# Minibinder mutations at an FZ domain interface

The target was an FZ domain-containing protein from Gnathostomata.

Target sequence: MSHTLFTCEPVHVQWCHGMPYNTTFFPNMLEHYDQDIAAVKMKPFMPLASLRCSPEVHLFLCQAFVPECTDHTRVLRPCKELCERVLSDCSRDMLTFGISWPSELQCDR

Starting binder sequence: SPPPLSPEFSRIYEEFKARLRAGRATEADADRLARAFVKEGLGEDDRRRVLGRIRDYNPALAERFRRAVERELA

The predicted pose of the binder on its target:
């Protein structure tokens, strides 16, 4: 019988405080297994939020890297429409800053 | 719903995670976790997830844990 070692935990990543959720669950869709690793891996994308290329990029990144916990068995993914808006609005800045969009964040997922 | 984890396993795992985050986890720590993991009767899905967590910090230690679990199951 399988046990669950991963449960909902409070959001500890400071950059994602202020999101409309305060609990998270790991692993995330990028196969990061705790918040500390997710925070490190998220850092290259933070310039997009600072430049405000999209009003939704901060929410999108937090949803992808530090996802909302809806149940101990489910991870809430960013919706496709949000992903498409962010990618479209930020594509120029991603090119300018040399930011590669990971395949795990492709919006058709 | 799955049965709750034993207090003994929970203590070993929480201590291991703390040492892992601090960069202080050793091969002995991985071996201890592997023995506790098998004793607890945890399955393949849990093993894969624990391996992923360890691998994020220290791939060599993850491999040590994997081999130690296999030895305990043999």
């Amino acid at each position: 019988m399988s046990h669950t070692l991963f449960t909902c935990e409070p959001v500890h990543v400071q950059w994602c405080h202020g999101m409309p959720y305060n609990t998270t669950f790991f692993p995330n869709m990028l196969e990061h297994y705790d918040q500390d690793i997710a925070a490190v891996k998220m850092k290259p994308f933070m310039p997009l939020a600072s430049l405000r290329c999209s009003p939704e990029v901060h929410l999108f990144l937090c949803q992808a890297f530090v996802p909302e916990c809806t149940d101990h068995t489910r991870v809430l993914r960013p919706c496709k429409e949000l992903c498409e808006r962010v990618l479209s609005d930020c594509s120029r800045d991603m090119l300018t800053f040399g930011i590669s969009w990971p395949s795990e964040l492709q919006c058709d997922r | 719903s799955p049965p709750p984890l034993s207090p003994e396993f929970s203590r070993i795992y929480e201590e291991f995670k703390a040492r892992l985050r601090a960069g202080r986890a050793t091969e002995a720590d991985a071996d201890r976790l592997a023995r506790a993991f098998v004793k607890e009767g945890l399955g393949e899905d849990d093993r894969r997830r624990v391996l992923g967590r360890i691998r994020d910090y220290n791939p060599a230690l993850a491999e040590r844990f994997r081999r130690a679990v296999e030895r305990e199951l043999a």

Binding was never measured; every structure and outcome here is a computed prediction.

## The binder's N-terminal loop and helix 3

The first candidate combined P3Y, L5Q and D46T. In the starting design, the initial baseline, binder P3 lay against target H3, binder L5 against target H3 and L5, and binder D46 against target L5. The combination was predicted to be deleterious. It yielded no reliable pose, so the loss could not be traced to any contact or single mutation.

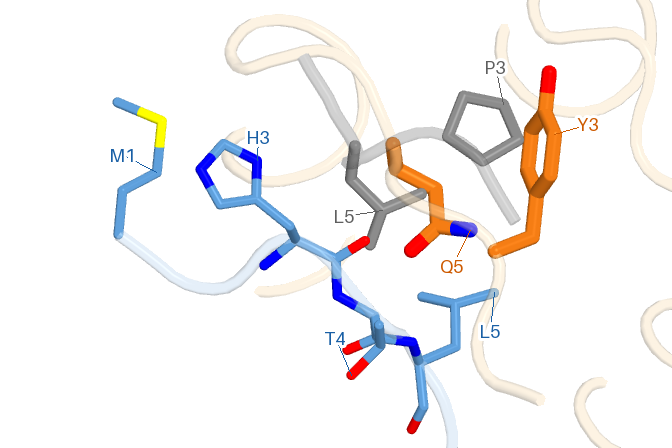
Binder L5Q and P3Y, with old side chains in gray and new ones in orange, beside target M1, H3, T4 and L5 in blue. Dashes in these pictures mark polar contacts in a single prediction; the discussion ignores those that don't recur across predictions.

D46L and V50N both changed helix 3, where binder D46 rested on target L5 and V50 only grazed it. The result was a predicted loss, with no dependable placement of the binder. Exchanging polar and nonpolar character at these neighboring positions may have mismatched the surface, but neither mutation was tested alone.

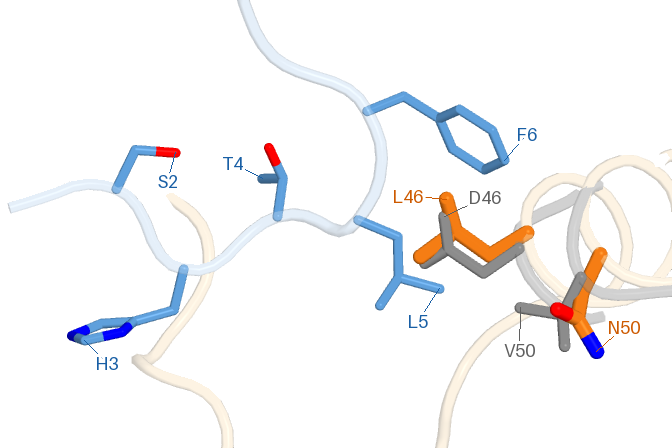
Binder D46L and V50N near target S2, H3, T4, L5 and F6.

P3Q replaced the loop proline that touched target H3. It was predicted to be neutral, and the baseline stayed. The glutamine scarcely reached that histidine, suggesting that the proline's contact contributed little.

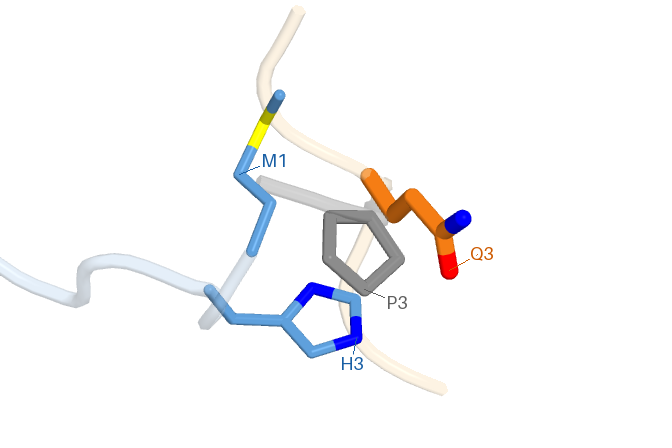
Binder P3Q beside target M1 and H3.

The next candidate carried R49A, G52F and Y57F. Binder R49 lay against target F6 and Y33, G52 brushed target Y33, and Y57 touched target D34 and I37, hydrogen bonding to the aspartate. Together the mutations were predicted to be damaging, and the pose was uncertain. Lost arginine packing, a missing tyrosine hydroxyl or added bulk at position 52 could each have been responsible.

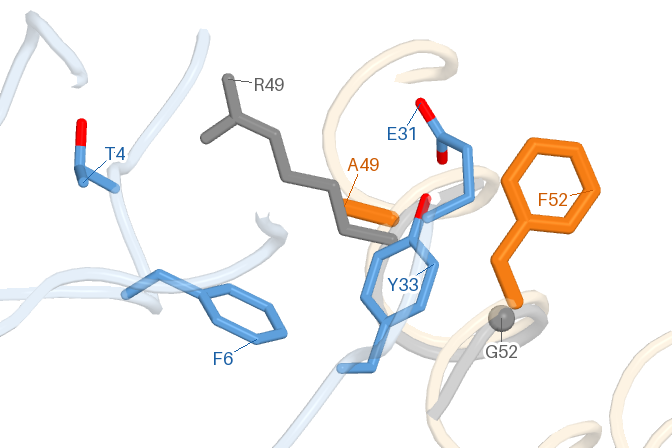
Binder R49A and G52F, overlaid on the earlier pose, with target T4, F6, E31 and Y33.

P4E changed a loop proline that had no consistent contact with the target. It was predicted to be tolerated, without a gain, and was not adopted. The binder could not be placed with confidence, leaving the glutamate's role unknown.

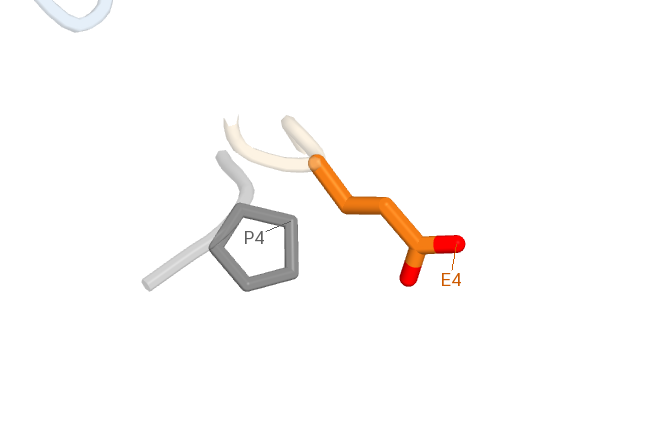
Binder P4E, with no target residue close enough to be drawn.

D45T was paired with R53M. Binder D45 had no regular partner, whereas R53 leaned on target F6 and Y33 and hydrogen bonded to the latter's backbone. A predicted loss followed, without a trustworthy pose. Methionine's side chain cannot donate that hydrogen bond, which made R53M the likelier cause, although it was not isolated.

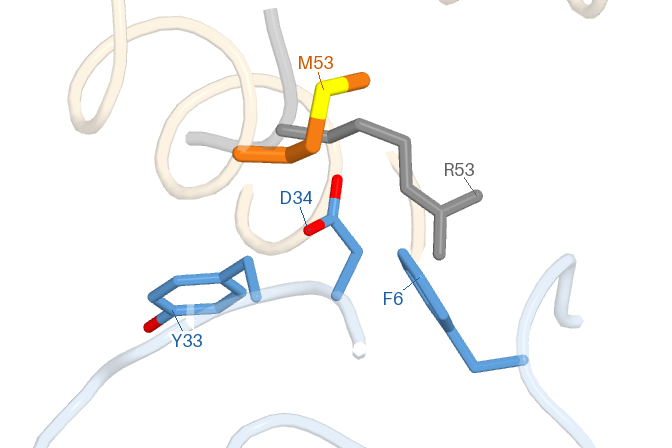
Binder R53M near target F6, Y33 and D34.

L5A shortened the binder leucine that sat against target H3 and L5. This mutation was predicted to be beneficial and became the baseline. The alanine only skimmed target L5, but contacts appeared elsewhere: binder Y13 met target F6, binder R21 formed a salt bridge with target D36, and binder D46 hydrogen bonded to target T4. The leucine may have been too long for its place, with a shorter side chain letting the helices settle more favorably.

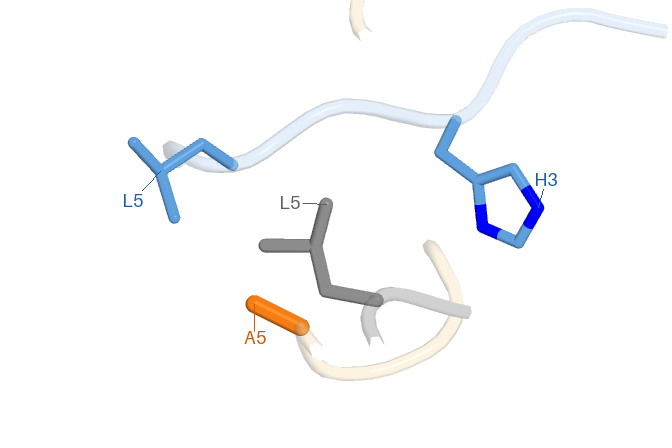
Binder L5A beside target H3 and L5.

## Helix 3 and the loop leading into it

I12V, G52N and R53F were added to the L5A baseline. Binder I12 had no persistent target contact, and G52 lightly touched target Y33. Binder R53 lay against target F6 and Y33, with a hydrogen bond to the Y33 backbone and a salt bridge to target E9. The set was predicted to be deleterious and gave no clear pose. Phenylalanine could supply neither of the arginine's polar interactions, though the other mutations may also have contributed.

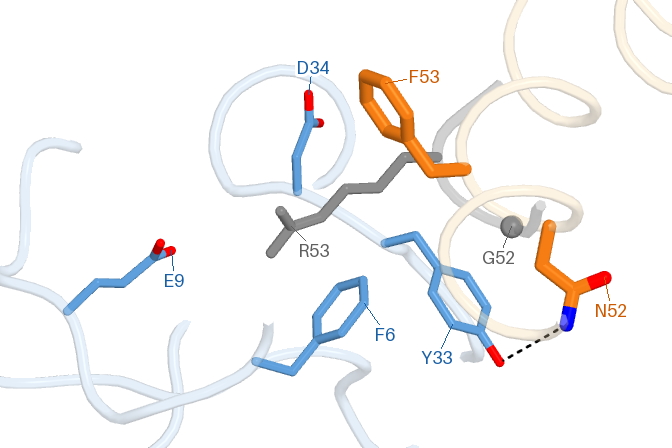
Binder R53F and G52N with target F6, E9, Y33 and D34.

G52A added just a methyl group where the binder's glycine grazed target Y33. The predicted loss was large, and no reliable pose emerged. Since alanine usually favors a helix more than glycine does, crowding at the interface seemed a likelier explanation than a weakened helix.

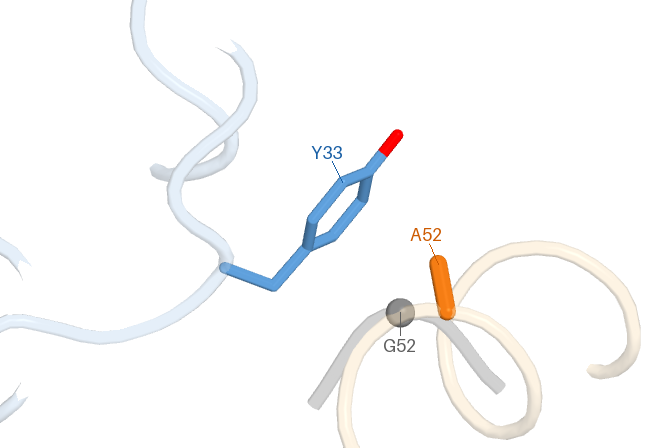
Binder G52A beside target Y33.

L42V and D46I came next. Binder L42, in the loop before helix 3, touched target H3 and L5. Binder D46 contacted target T4, L5 and F6, hydrogen bonding to T4 and to the L5 backbone. The pair was predicted to be severely damaging, and its placement was unresolved. Isoleucine has no side-chain hydrogen bonding group and valine has less reach than leucine, so either could have loosened the hold on the target's N-terminal stretch.

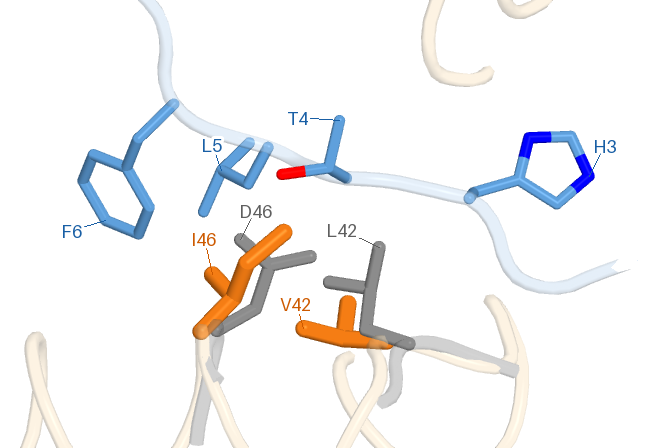
Binder D46I and L42V, overlaid on the earlier pose, with target H3, T4, L5 and F6.

G52L put a larger nonpolar side chain at the glycine bordering target Y33. It was predicted to be strongly deleterious, with no credible pose. Alanine and leucine had now each brought a predicted loss alone, and phenylalanine and asparagine in combinations. Helix 3 probably passed too close to the target here to accommodate a side chain.

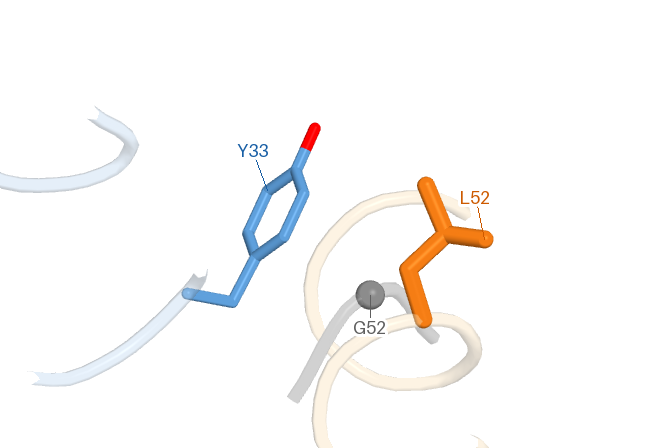
Binder G52L beside target Y33.

R49F replaced an arginine that lay against target F6, F25 and Y33 and hydrogen bonded to the backbone of target F26. The outcome was a predicted loss. The phenylalanine touched target L5, F6, P27 and Y33 but lacked that bond. Binder D46 gained a hydrogen bond to the target T4 backbone, while binder Y13 and D46 left target F6 and binder L42 left target H3. Arginine may have suited this aromatic patch because its flexible stem could lie along the rings while its tip reached the backbone.

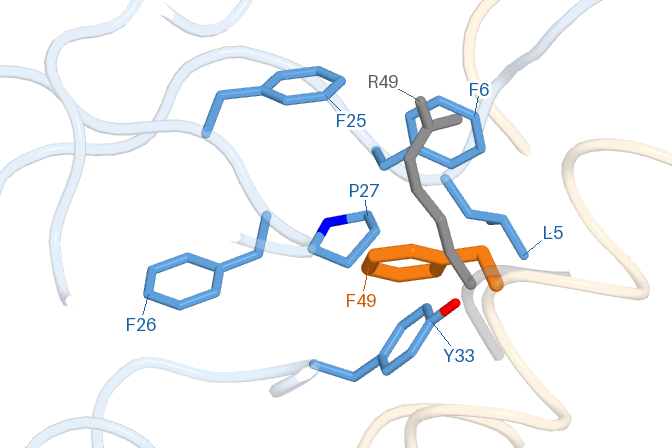
Binder R49F among target L5, F6, F25, F26, P27 and Y33.

D56S and Y57H altered the far end of helix 3. Binder D56 touched target Y33 and I37 and hydrogen bonded to the Y33 backbone, while binder Y57 touched target I37 and hydrogen bonded to target D34. This candidate was predicted to be damaging and could not be positioned reliably. Both replacements were still polar but shorter, so they may have failed to reach the same partners.

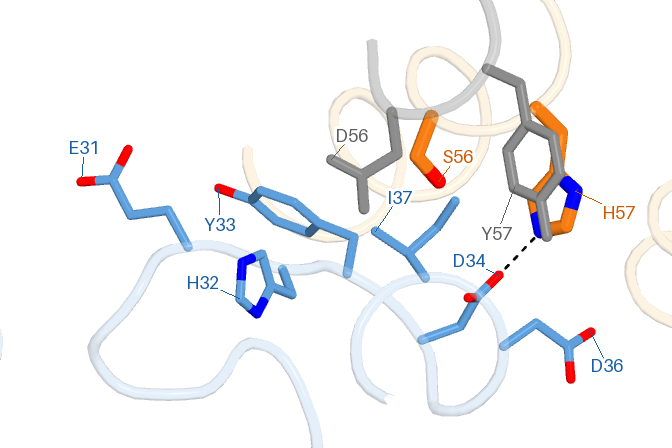
Binder D56S and Y57H with target E31, H32, Y33, D34, D36 and I37.

## The N-terminal loop and helix 1

P3Q, P4E and S10A were tried together, still on the L5A baseline. Binder P3 touched target H3, while P4 and S10 had no lasting target contacts. The trio was predicted to be advantageous and was carried forward. Binder Q3 now met target T7 and binder A5 settled onto target L5, though E4 and A10 found no regular partners. Binder P2 lost its contact with target T4, D46 its hydrogen bond to that residue, and Y13 its contact with target L5. Removing the prolines may have let the loop rearrange, but each removal had been neutral alone in the starting design, and the share due to S10A was unknown.

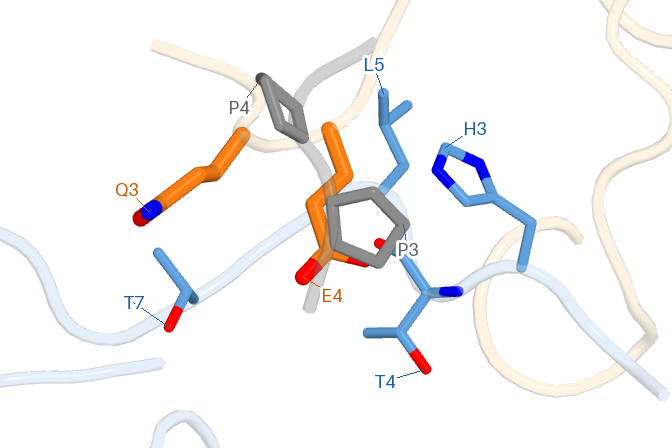
Binder P3Q and P4E, with the old binder overlaid on the new pose, near target H3, T4, L5 and T7.

The following candidate combined A5G, F9Y and G41A. Binder A5 and F9 both rested on target L5, and G41 made no consistent target contact. A large loss was predicted, with the pose left in doubt. Removing a methyl and adding a hydroxyl could have made the surroundings less suitable for the target's leucine, or alanine at position 41 could have strained its loop.

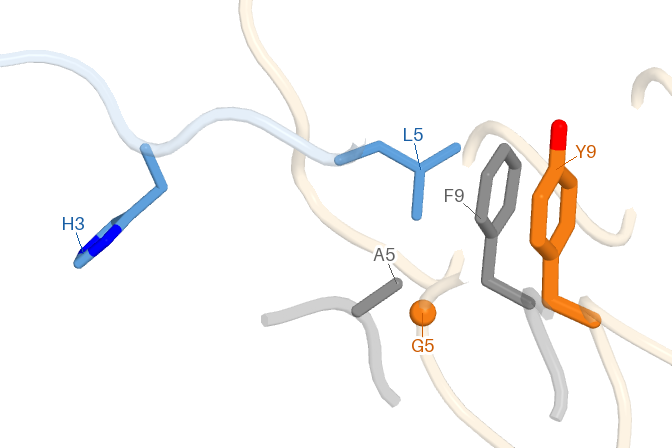
Binder F9Y and A5G beside target H3 and L5.

A5V and F9H changed the same two binder residues that rested on target L5. They were predicted to be highly beneficial and formed the new baseline. The pose shifted: binder V5 lay against target H3 and L5 and made a backbone-to-backbone hydrogen bond with H3, while H9 had no stable target contact. Binder P2, P7 and A10 gained contacts with target T4, H3 and L5, respectively. In exchange, binder L42 left target L5, D46 left target T4, and R53 lost its bond to the target Y33 backbone. Valine favors an extended backbone and is shorter than leucine, which may have helped the chains pair, but its effect was not separated from that of F9H.

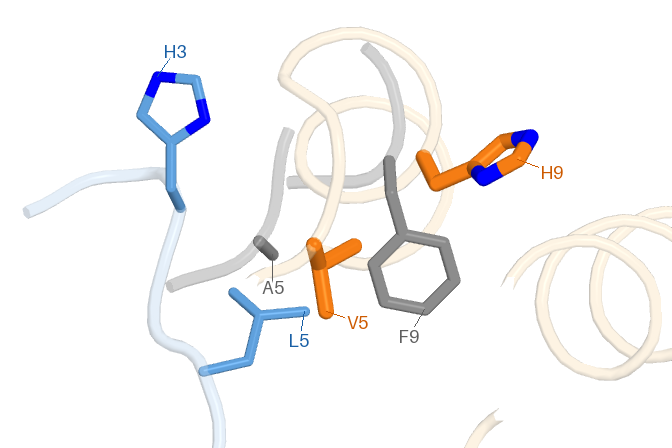
Binder A5V and F9H beside target H3 and L5.

## Around the target's aromatic patch and N-terminus

D46M and R49W were introduced into this baseline, where binder D46 touched target F6, and R49 touched target F25 and Y33 and hydrogen bonded to the target F26 backbone. The pair was predicted to be very damaging. Binder M46 reached target L5 and F6, and W49 kept the arginine's contacts, including the hydrogen bond, while adding target F6. Binder Q3 and R53 gained hydrogen bonds to the backbones of target L5 and Y33, and binder R21 a salt bridge to target D36. However, binder P2, A10 and Y13 lost their respective contacts with target T4, L5 and F6. The added bulk may have displaced helix 1, though the contacts did not clearly explain so large a loss.

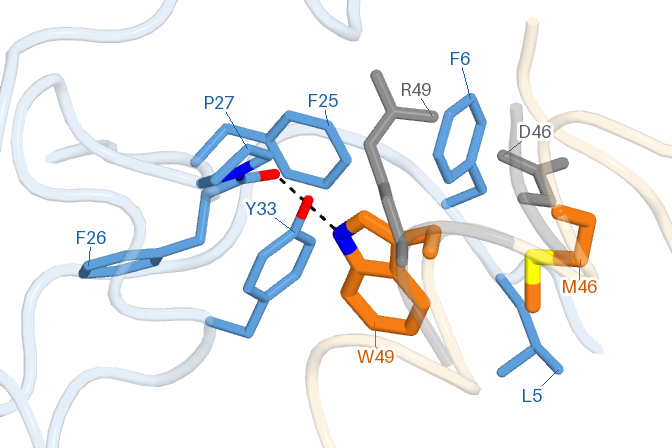
Binder R49W and D46M among target L5, F6, F25, F26, P27 and Y33.

S6N and E14K changed binder residues that only brushed target H3 and L5, respectively. The predicted loss was large. Neither new residue held a target contact. Binder R21 gained the salt bridge to target D36 and R53 the bond to the target Y33 backbone, but binder V5 lost its backbone hydrogen bond to target H3, P7 left that histidine, and P2 left target T7. The mutations may have indirectly disturbed the pairing of the two N-terminal segments.

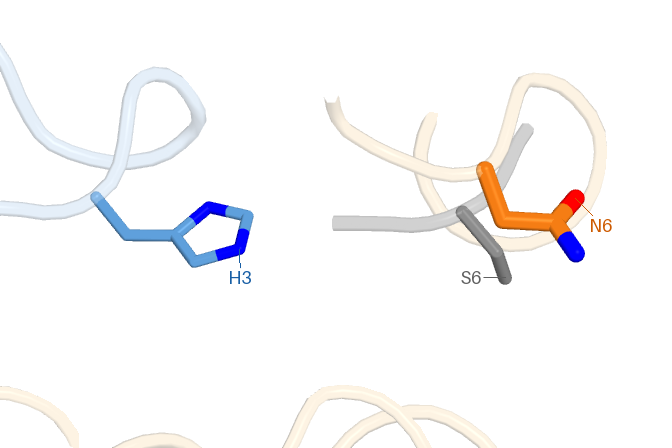
Binder S6N beside target H3.

## The whole interface

The best design came from the A5V and F9H candidate and showed a large predicted gain over the start, with a confidently modelled interface. Relative to the starting sequence, it carried P3Q, P4E, L5V, F9H and S10A.

Final binder sequence: SPQEVSPEHARIYEEFKARLRAGRATEADADRLARAFVKEGLGEDDRRRVLGRIRDYNPALAERFRRAVERELA

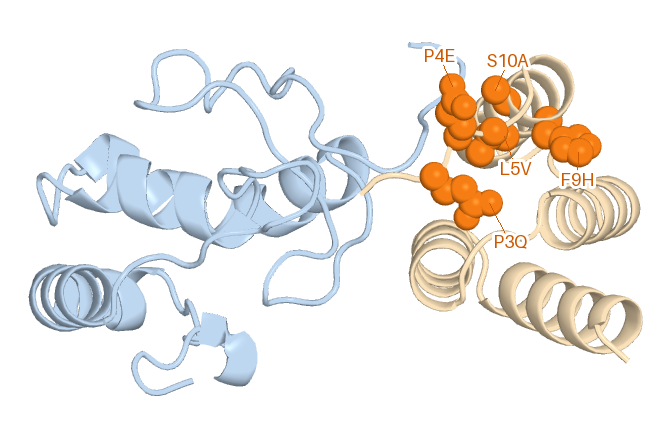
The final complex, with the target in pale blue, the binder in pale orange and side chains that differ from the start as orange spheres.

At the target's N-terminal stretch, the predictions favored a compact nonpolar residue at binder position 5, best of all valine accompanied by H9, with its backbone paired to target H3. Binder P2, E4 and P7 also lined this stretch. Target L5 and F6 were covered by a mostly nonpolar surface formed by binder V5, A10, Y13, F37, L42, D46 and V50.

On helix 3, they favored arginine at 49, reaching across target F25 and Y33 to the F26 backbone, and glycine at 52. They also favored keeping the polar binder residues D46, R53, D56 and Y57, although these were only mutated in combinations. In the final model, R53 formed a salt bridge and Y57 a hydrogen bond with target D34, while D56 bonded to the target Y33 backbone.

The clearest things to avoid were a side chain at binder position 52 and an aromatic ring at 49. Combinations that put a nonpolar residue at 46 or disrupted the N-terminal backbone pairing were also disfavored, even when they added contacts elsewhere.